# A nanobody against a bacterial PqqD family protein

The target is a bacterial protein of the PqqD family, and the binder is a 113-residue nanobody.

Target sequence: MKPETRLGPNTADVAAKVIDGEAIIMNLANGLYFSMDEVGSAVWEMVEAGFSLGEMSDRLQARYDADRETIAGDVNRIAQQLLDEGLVVETEADAPLNDGPGGDGGGGSYAAPTLNRYDDMADLLALDPPMPGLGALPE

Starting nanobody: DVQLVESGGGLVQPGGSLRLSCAASESSFGGYAAAWYRQGPGEQRELVAVILPGDVTFYADSVKGRFTISRDNAKNMVYLLMSNLRPEDTAVYYCNRNSGAPWGQGTQVTVSS

Folding the sequences together gives this model.
Amino acid sequence: MKPETRLGPNTADVAAKVIDGEAIIMNLANGLYFSMDEVGSAVWEMVEAGFSLGEMSDRLQARYDADRETIAGDVNRIAQQLLDEGLVVETEADAPLNDGPGGDGGGGSYAAPTLNRYDDMADLLALDPPMPGLGALPE
Amino acid sequence: DVQLVESGGGLVQPGGSLRLSCAASESSFGGYAAAWYRQGPGEQRELVAVILPGDVTFYADSVKGRFTISRDNAKNMVYLLMSNLRPEDTAVYYCNRNSGAPWGQGTQVTVSS
Repeated sequence: MKPETRLGPNTADVAAKVIDGEAIIMNLANGLYFSMDEVGSAVWEMVEAGFSLGEMSDRLQARYDADRETIAGDVNRIAQQLLDEGLVVETEADAPLNDGPGGDGGGGSYAAPTLNRYDDMADLLALDPPMPGLGALPE
Repeated sequence: DVQLVESGGGLVQPGGSLRLSCAASESSFGGYAAAWYRQGPGEQRELVAVILPGDVTFYADSVKGRFTISRDNAKNMVYLLMSNLRPEDTAVYYCNRNSGAPWGQGTQVTVSS
């Protein structure tokens, strides 16, 4: 994806929260839920704020002790994973919706973000269309 | 296998409150996720609330601000605190925490003036 690309949450299907540096994201269309810690949770907050991928990389470089090329590659990778899982959609905005997450100061230890995927609740969390018999109790 | 037992339902007036409980009969639930569902007369079962790892919670729009899901891992219990109940909350309430786990019998909540 290009650095000027902006993504937003897929609010039609997705519920998400960030608590204590962890993002938890639930896709109600398929019942999967996901987690990202520290760097990934900051990326999710910047997605909510409407930052471009380039702006996300700039903000992460100011906050963490990794080089810009490493951060930009990781941002592009995680953004593609979020898009592939239907958690985000591309937006047409020209600027962020707000100032996004606050920084904690520079020089923090960087870890590449990961999107952790969980399916242990999949058929319990999925939004089913009305279909007699198929959505009934498993017994 | 795990058997889930819902309890705490009853007859209550509009605006009232109830706390539902979900117990596992033999061992801890699977992962740390759990959910409450309800099924009204002639309706499909619908998701009401979910609690995910880190005690992250989500609610159906129809109950947001009125219901609270919680758990006590030491007691292997999941709860649903229901406040400001309305007649449309009338349903059998079920809990579950793992795809493929059998449903319990549920607990009836009836909200009637």

The site on the target combines strand residues, including Ile24, Met26, Tyr33 and Tyr118, with a loop and helix running from Asp120 to Leu125. All structures here are computed models, and the binding outcomes are predictions drawn from them. Numbering is sequential along each chain and follows no antibody scheme. Every substitution is in the nanobody, and each mutant is compared with the baseline, the best design so far.

## 1. Thr57Ile

The predicted effect of Thr57Ile on binding is unfavorable. In the baseline, this CDR2 residue hydrogen-bonds to target Lys17 through its backbone. Isoleucine could in principle do the same, and the mutant cannot be placed reliably on the target, so the cause is unclear.

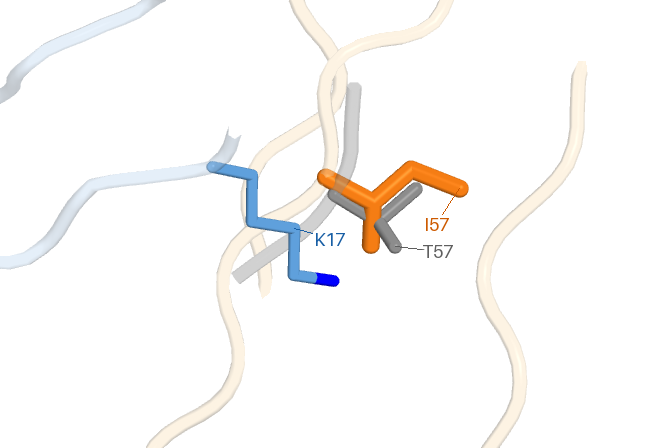
Thr57Ile overlaid on the earlier pose near target Lys17, with the old side chain gray, the new one orange and target residues blue. Dashes in these pictures mark polar contacts in a single prediction; some don't hold up in repeat predictions, and the text doesn't count them.

## 2. Arg97Leu

Arg97Leu seems, by prediction, to hurt binding. The CDR3 arginine only grazes target Met121 and Leu124. Leucine might appear to suit such nonpolar neighbors, but the mutant has no dependable binding geometry, and the sparse original contacts do not explain the loss.

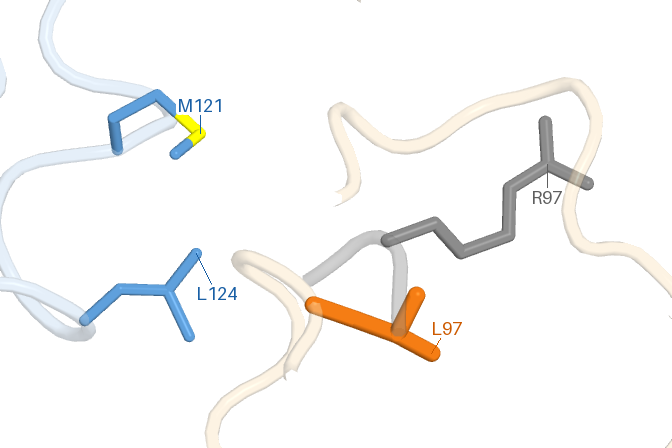
Arg97Leu beside target Met121 and Leu124.

## 3. Val56Thr

Against the baseline, Val56Thr is predicted to bind far more weakly. The CDR2 valine rests against target Lys17 and Ile24. Threonine has nearly the same shape but trades a methyl for a hydroxyl, which may be costly to bury beside Ile24. No reliable complex is available to check this.

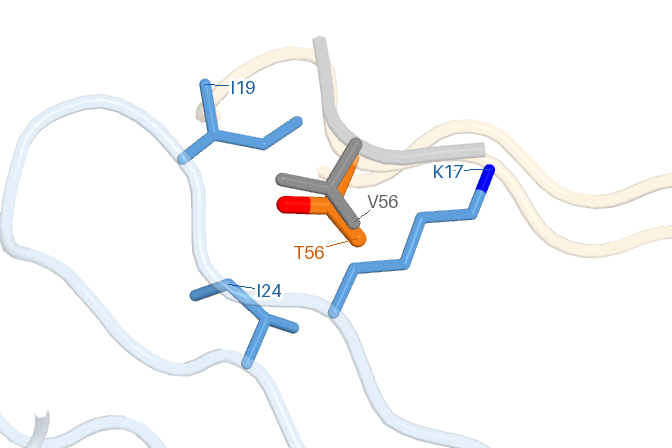
Val56Thr overlaid on the earlier pose, with target Lys17, Ile19 and Ile24.

## 4. Ala35Ser/Phe58Met/Ser99Glu

The computed verdict on Ala35Ser/Phe58Met/Ser99Glu is strongly unfavorable. In the baseline, Ala35 of CDR1 brushes target Met121, Phe58 of CDR2 covers target Ala15, Ala16 and Met26, and Ser99 of CDR3 hydrogen-bonds to the target backbone at Asp120, Ala122 and Asp123. Glutamate could be repelled by those aspartates, but the mutant's placement is uncertain and no single substitution can be blamed.

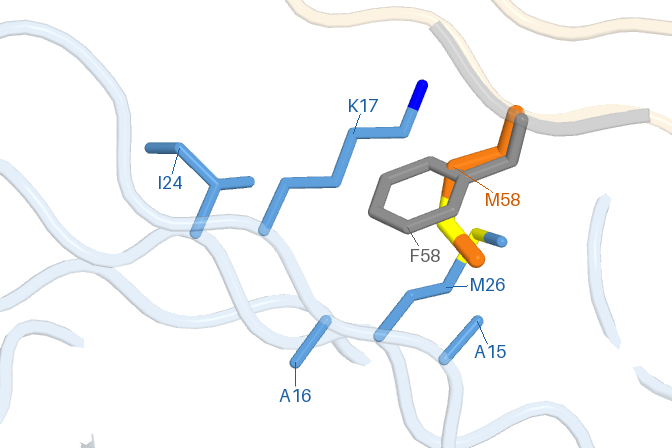
Phe58Met overlaid on the earlier pose, with target Ala15, Ala16, Lys17, Ile24 and Met26.

## 5. Pro53Met

Pro53Met is expected to help binding greatly. The CDR2 proline touches only target Tyr33, whereas methionine reaches Ile24, Tyr33 and Tyr118. The nanobody's Tyr32 also gains contact with target Tyr118. A long, flexible, nonpolar side chain probably fills this aromatic and aliphatic patch better than the compact ring. The mutant becomes the baseline.

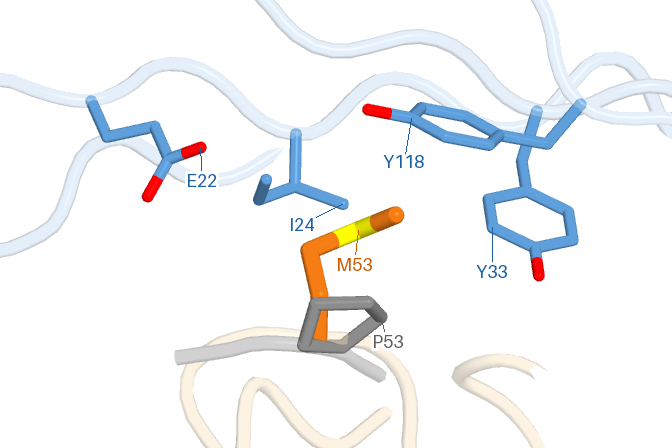
Pro53Met among target Glu22, Ile24, Tyr33 and Tyr118.

## 6. Tyr32Ile/Thr57Ser/Phe58Trp

Tyr32Ile/Thr57Ser/Phe58Trp is predicted to bind more weakly than the baseline. Ile32 in CDR1 keeps the contact with target Tyr118 and adds Tyr33. Ser57, however, lacks the backbone hydrogen bond to target Lys17, and Trp58 retains target Ala15 and Met26 while losing Ala16 and Lys17. The losses along this strand may outweigh the gain.

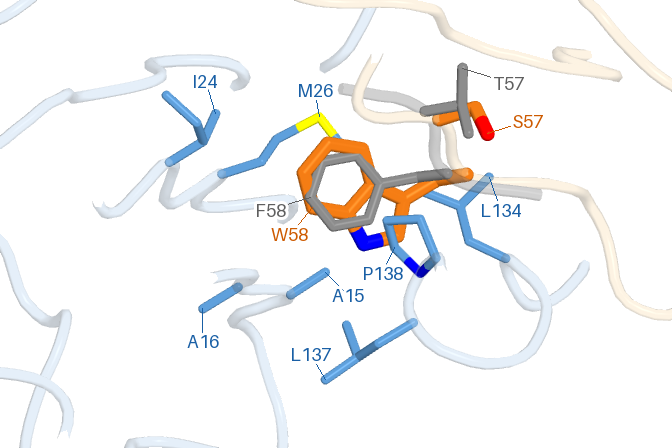
Phe58Trp and Thr57Ser, with target residues including Ala15, Ala16, Ile24 and Met26.

## 7. Arg97Gln

For Arg97Gln, the prediction is neutral. Arginine's faint contacts with target Met121 and Leu124 give way to equally faint ones with Asp120 and Met121. The positive charge therefore seems dispensable when another long, polar side chain takes its place. The baseline keeps arginine.

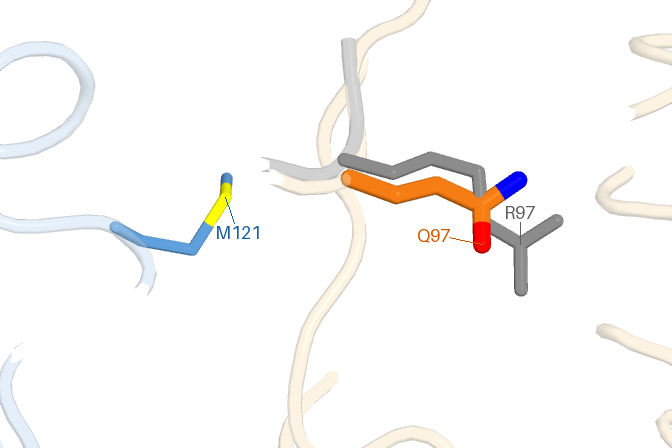
Arg97Gln beside target Met121.

## 8. Ala35Gln/Phe58Leu/Asn98Asp

Ala35Gln/Phe58Leu/Asn98Asp appears in the models to hurt binding severely, and it yields no trustworthy complex. It enlarges a residue close to target Met121, removes the aromatic ring from target Ala15, Ala16, Lys17 and Met26, and puts an acid where CDR3 skirts target Asp120. Crowding, lost packing and repulsion are all plausible, and they cannot be separated.

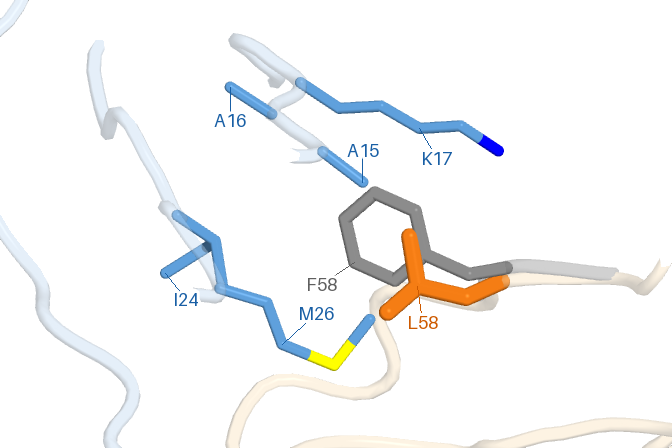
Phe58Leu overlaid on the earlier pose, with target Ala15, Ala16, Lys17, Ile24 and Met26.

## 9. Phe58Trp

On its own, Phe58Trp gives far weaker predicted binding than the baseline. Phenylalanine lies across target Ala15, Ala16, Lys17 and Met26, but tryptophan holds only Met26. The nanobody shifts, bringing its Leu47 against target Leu125 while losing the Thr57 bond to target Lys17 and the Ser99 packing against target Asp123. The larger ring apparently does not fit this baseline's binding geometry.

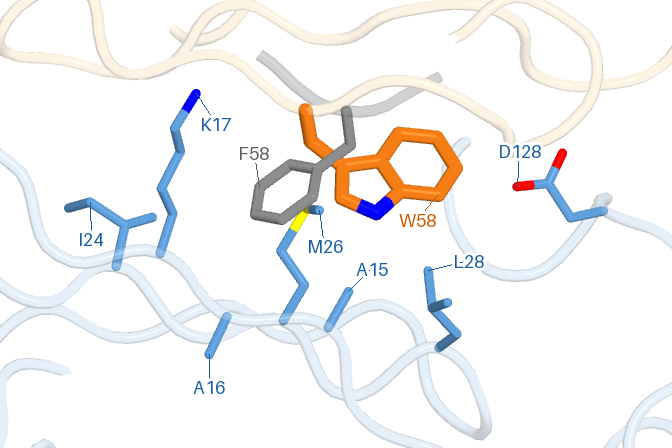
Phe58Trp, with target residues including Ala15, Ala16, Lys17, Met26 and Leu28.

## 10. Tyr32Ile/Gly54Lys/Phe58Trp

The computed effect of Tyr32Ile/Gly54Lys/Phe58Trp is favorable. In CDR2, where glycine made no lasting contact, Lys54 lies against target Ile19 and Glu22 and forms a salt bridge with the latter. Ile32 adds target Tyr33 to Tyr118. The nanobody shifts, and Trp58 leaves target Ala15, Ala16 and Lys17 to sit against Met26, Leu28 and Leu127.

The Thr57 bond to target Lys17 is lost, as is the packing of Ala33 and Ser99 against target Met121 and Asp123, respectively. The salt bridge may help offset this, though the comparison isolates no one substitution. All three enter the baseline.

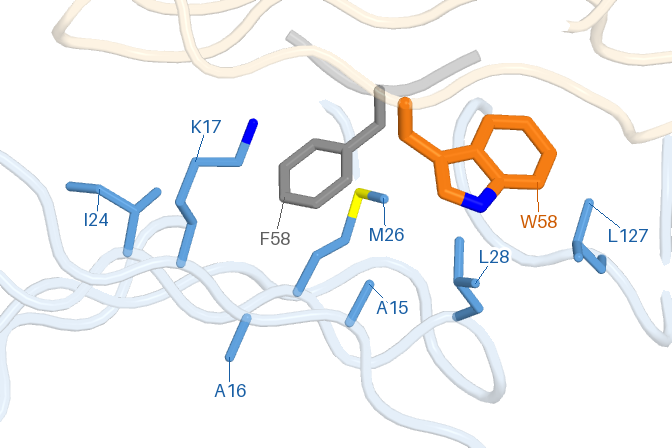
Phe58Trp, with target residues including Met26, Leu28 and Leu127.

## 11. Thr57Ser

Thr57Ser seems not to matter for predicted binding and is not kept. Neither residue makes persistent contact with the target. Elsewhere, Lys54 gains target Ile24 and Trp58 loses target Leu127.

This mutant differs from mutant 6 only by having lysine at position 54. Since it matches a baseline that outperforms mutant 6, the pair points to Lys54 as a contributor.

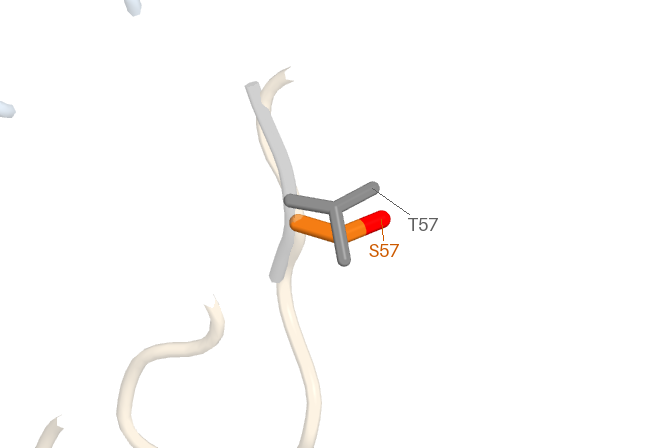
Thr57Ser, with no target residue close enough to be drawn.

## 12. Arg97Thr

Relative to the baseline, Arg97Thr is expected to bind much more weakly. Both residues only skim target Met121, with threonine also brushing Leu124, yet the nanobody moves. Its Asn98 gains a hydrogen bond to target Asp120, and Ala33 and Asn98 meet target Met121. Meanwhile Ser99 loses its backbone-to-backbone bond with target Asp120, Leu52 loses target Ile24, and Trp58 loses target Leu127.

With leucine also unfavorable and glutamine neutral, a long, polar residue here may help maintain the shape of CDR3.

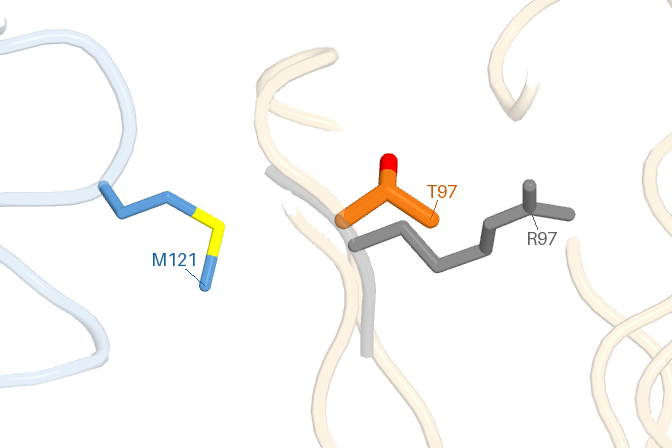
Arg97Thr beside target Met121.

## 13. Trp58Phe

The reversion Trp58Phe is predicted to be neutral. Phenylalanine keeps target Met26 and exchanges Leu28 and Leu127 for Ala15, Ala16 and Leu134, while the nanobody shifts and its Ala33 regains target Met121. With Ile32 and Lys54 present, either ring finds a nonpolar surface, so tryptophan is unlikely to be the source of the gain in mutant 10. The baseline retains Trp58.

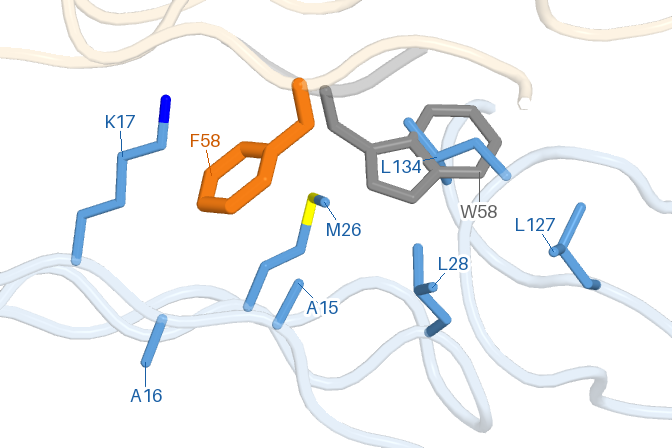
Trp58Phe, with target residues including Ala15, Ala16, Met26, Leu28 and Leu134.

## 14. Val56Ala

Val56Ala appears to help modeled binding. Alanine gives up target Lys17 but keeps Ile24. Lys54 now also reaches target Ile24 and the nanobody's Ala33 regains target Met121, although Trp58 loses target Leu127. A smaller side chain may let CDR2 settle closer without introducing the polarity that threonine did. The mutant becomes the baseline.

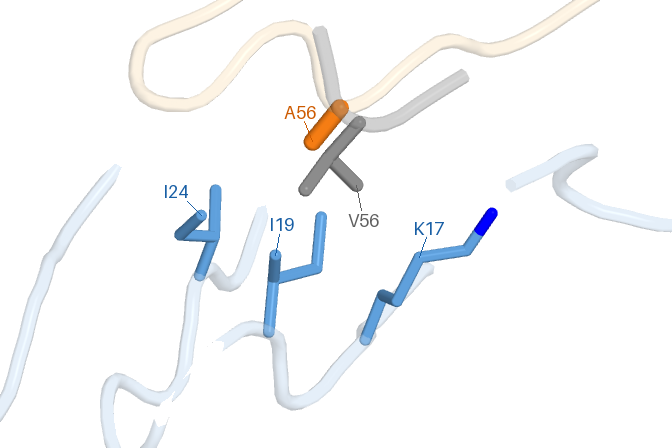
Val56Ala near target Lys17, Ile19 and Ile24.

## 15. Leu52Ser

Leu52Ser falls far below the baseline in predicted binding. The CDR2 leucine nestles among target Ile24, Met26 and Tyr33. A short, polar serine would probably leave this hydrophobic patch unfilled, though the mutant's position on the target is too uncertain to show it.

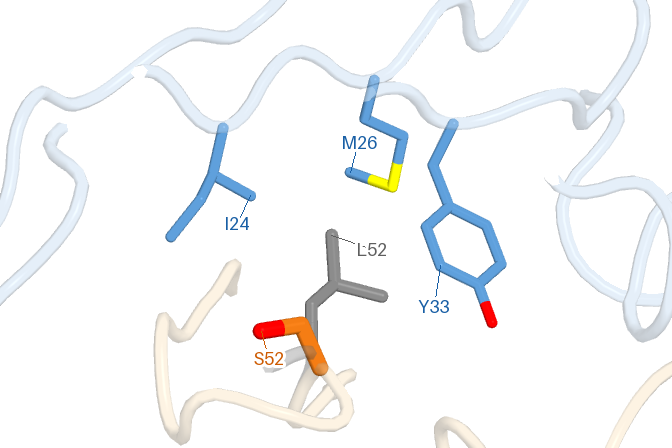
Leu52Ser overlaid on the earlier pose, with target Ile24, Met26 and Tyr33.

## 16. Asn96Glu

Asn96Glu receives a neutral prediction and is not carried forward. At the base of CDR3, glutamate leans on target Leu124 just as asparagine does, and Trp58 picks up target Leu134. The position seems to tolerate extra length and a negative charge without profiting from them.

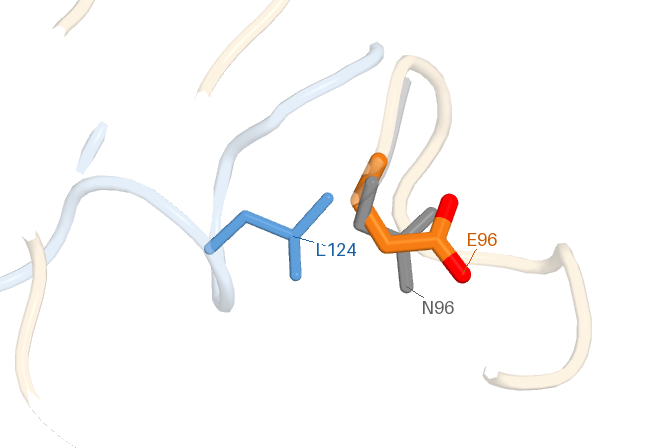
Asn96Glu against target Leu124.

## 17. Asn96Leu

Asn96Leu is expected to hurt binding. Leucine preserves the contact with target Leu124, so the contacts do not account for the decline. Because asparagine and glutamate both fare better, a polar group may be useful here despite the nonpolar partner.

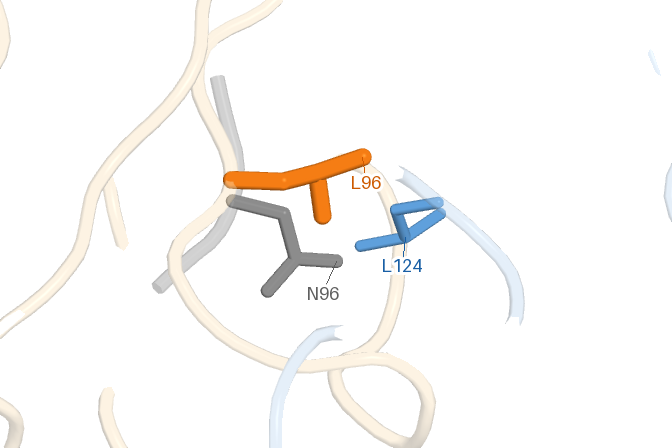
Asn96Leu against target Leu124.

## 18. Ser99Thr

Ser99Thr and the baseline are predicted to bind about equally. Threonine preserves the hydrogen bonds to the target backbone at Asp120, Ala122 and Asp123, and adds packing against Asp123 to that against Met121. The shared hydroxyl and backbone probably do the work, leaving little for the extra methyl. Serine stays.

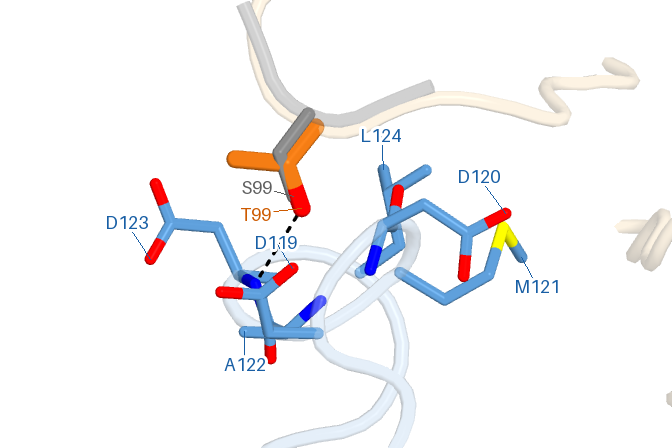
Ser99Thr beside the target segment from Asp119 to Leu124.

## What the target asks of a binder

The best design overall is mutant 14, which carries Tyr32Ile/Pro53Met/Gly54Lys/Val56Ala/Phe58Trp. Its interface is modeled with confidence, and it is predicted to bind far better than the starting nanobody.

Final nanobody: DVQLVESGGGLVQPGGSLRLSCAASESSFGGIAAAWYRQGPGEQRELVAVILMKDATWYADSVKGRFTISRDNAKNMVYLLMSNLRPEDTAVYYCNRNSGAPWGQGTQVTVSS

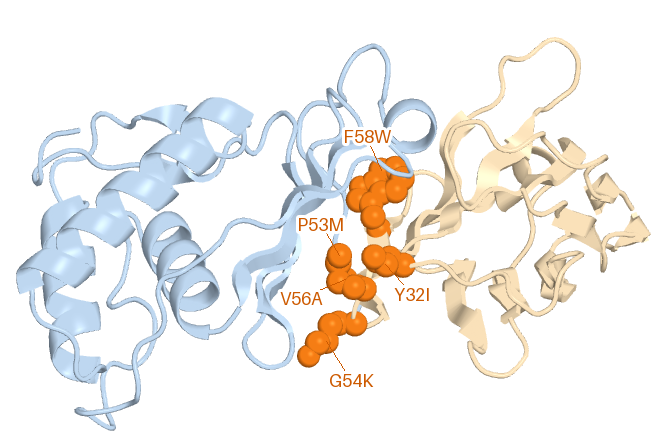
The final complex, with the target pale blue, the nanobody pale orange and the side chains that differ from the start as orange spheres.

On the target's strands, the predictions favor nonpolar coverage of Ile24, Met26, Tyr33 and Tyr118. The nanobody supplies it with leucine at 52, a long methionine at 53 and a small alanine at 56, supported by Ile32 and Ala33. Lysine at 54 pairs with target Glu22 at the edge of this patch. Position 58 covers target Met26 with an aromatic ring, and tryptophan matches phenylalanine only in the background containing Ile32 and Lys54.

Along the target's loop and helix, the models favor serine or threonine at nanobody position 99 to hydrogen-bond with the backbone. The binder's Tyr37, Asn96 and Trp103 gather around target Leu124, with Tyr37 also bonding to its backbone, while Val50 and Leu47 meet target Leu125 and Leu127. Of these binder residues around the leucines, only Asn96 is varied.

The predictions disfavor small polar residues at binder positions 52 and 56, isoleucine at 57, leucine at 96, and leucine or threonine at 97. Added hydrophobicity is rewarded where it reaches new target surface, as at 53, while the base of CDR3 fares best with asparagine or glutamate at 96 and arginine or glutamine at 97.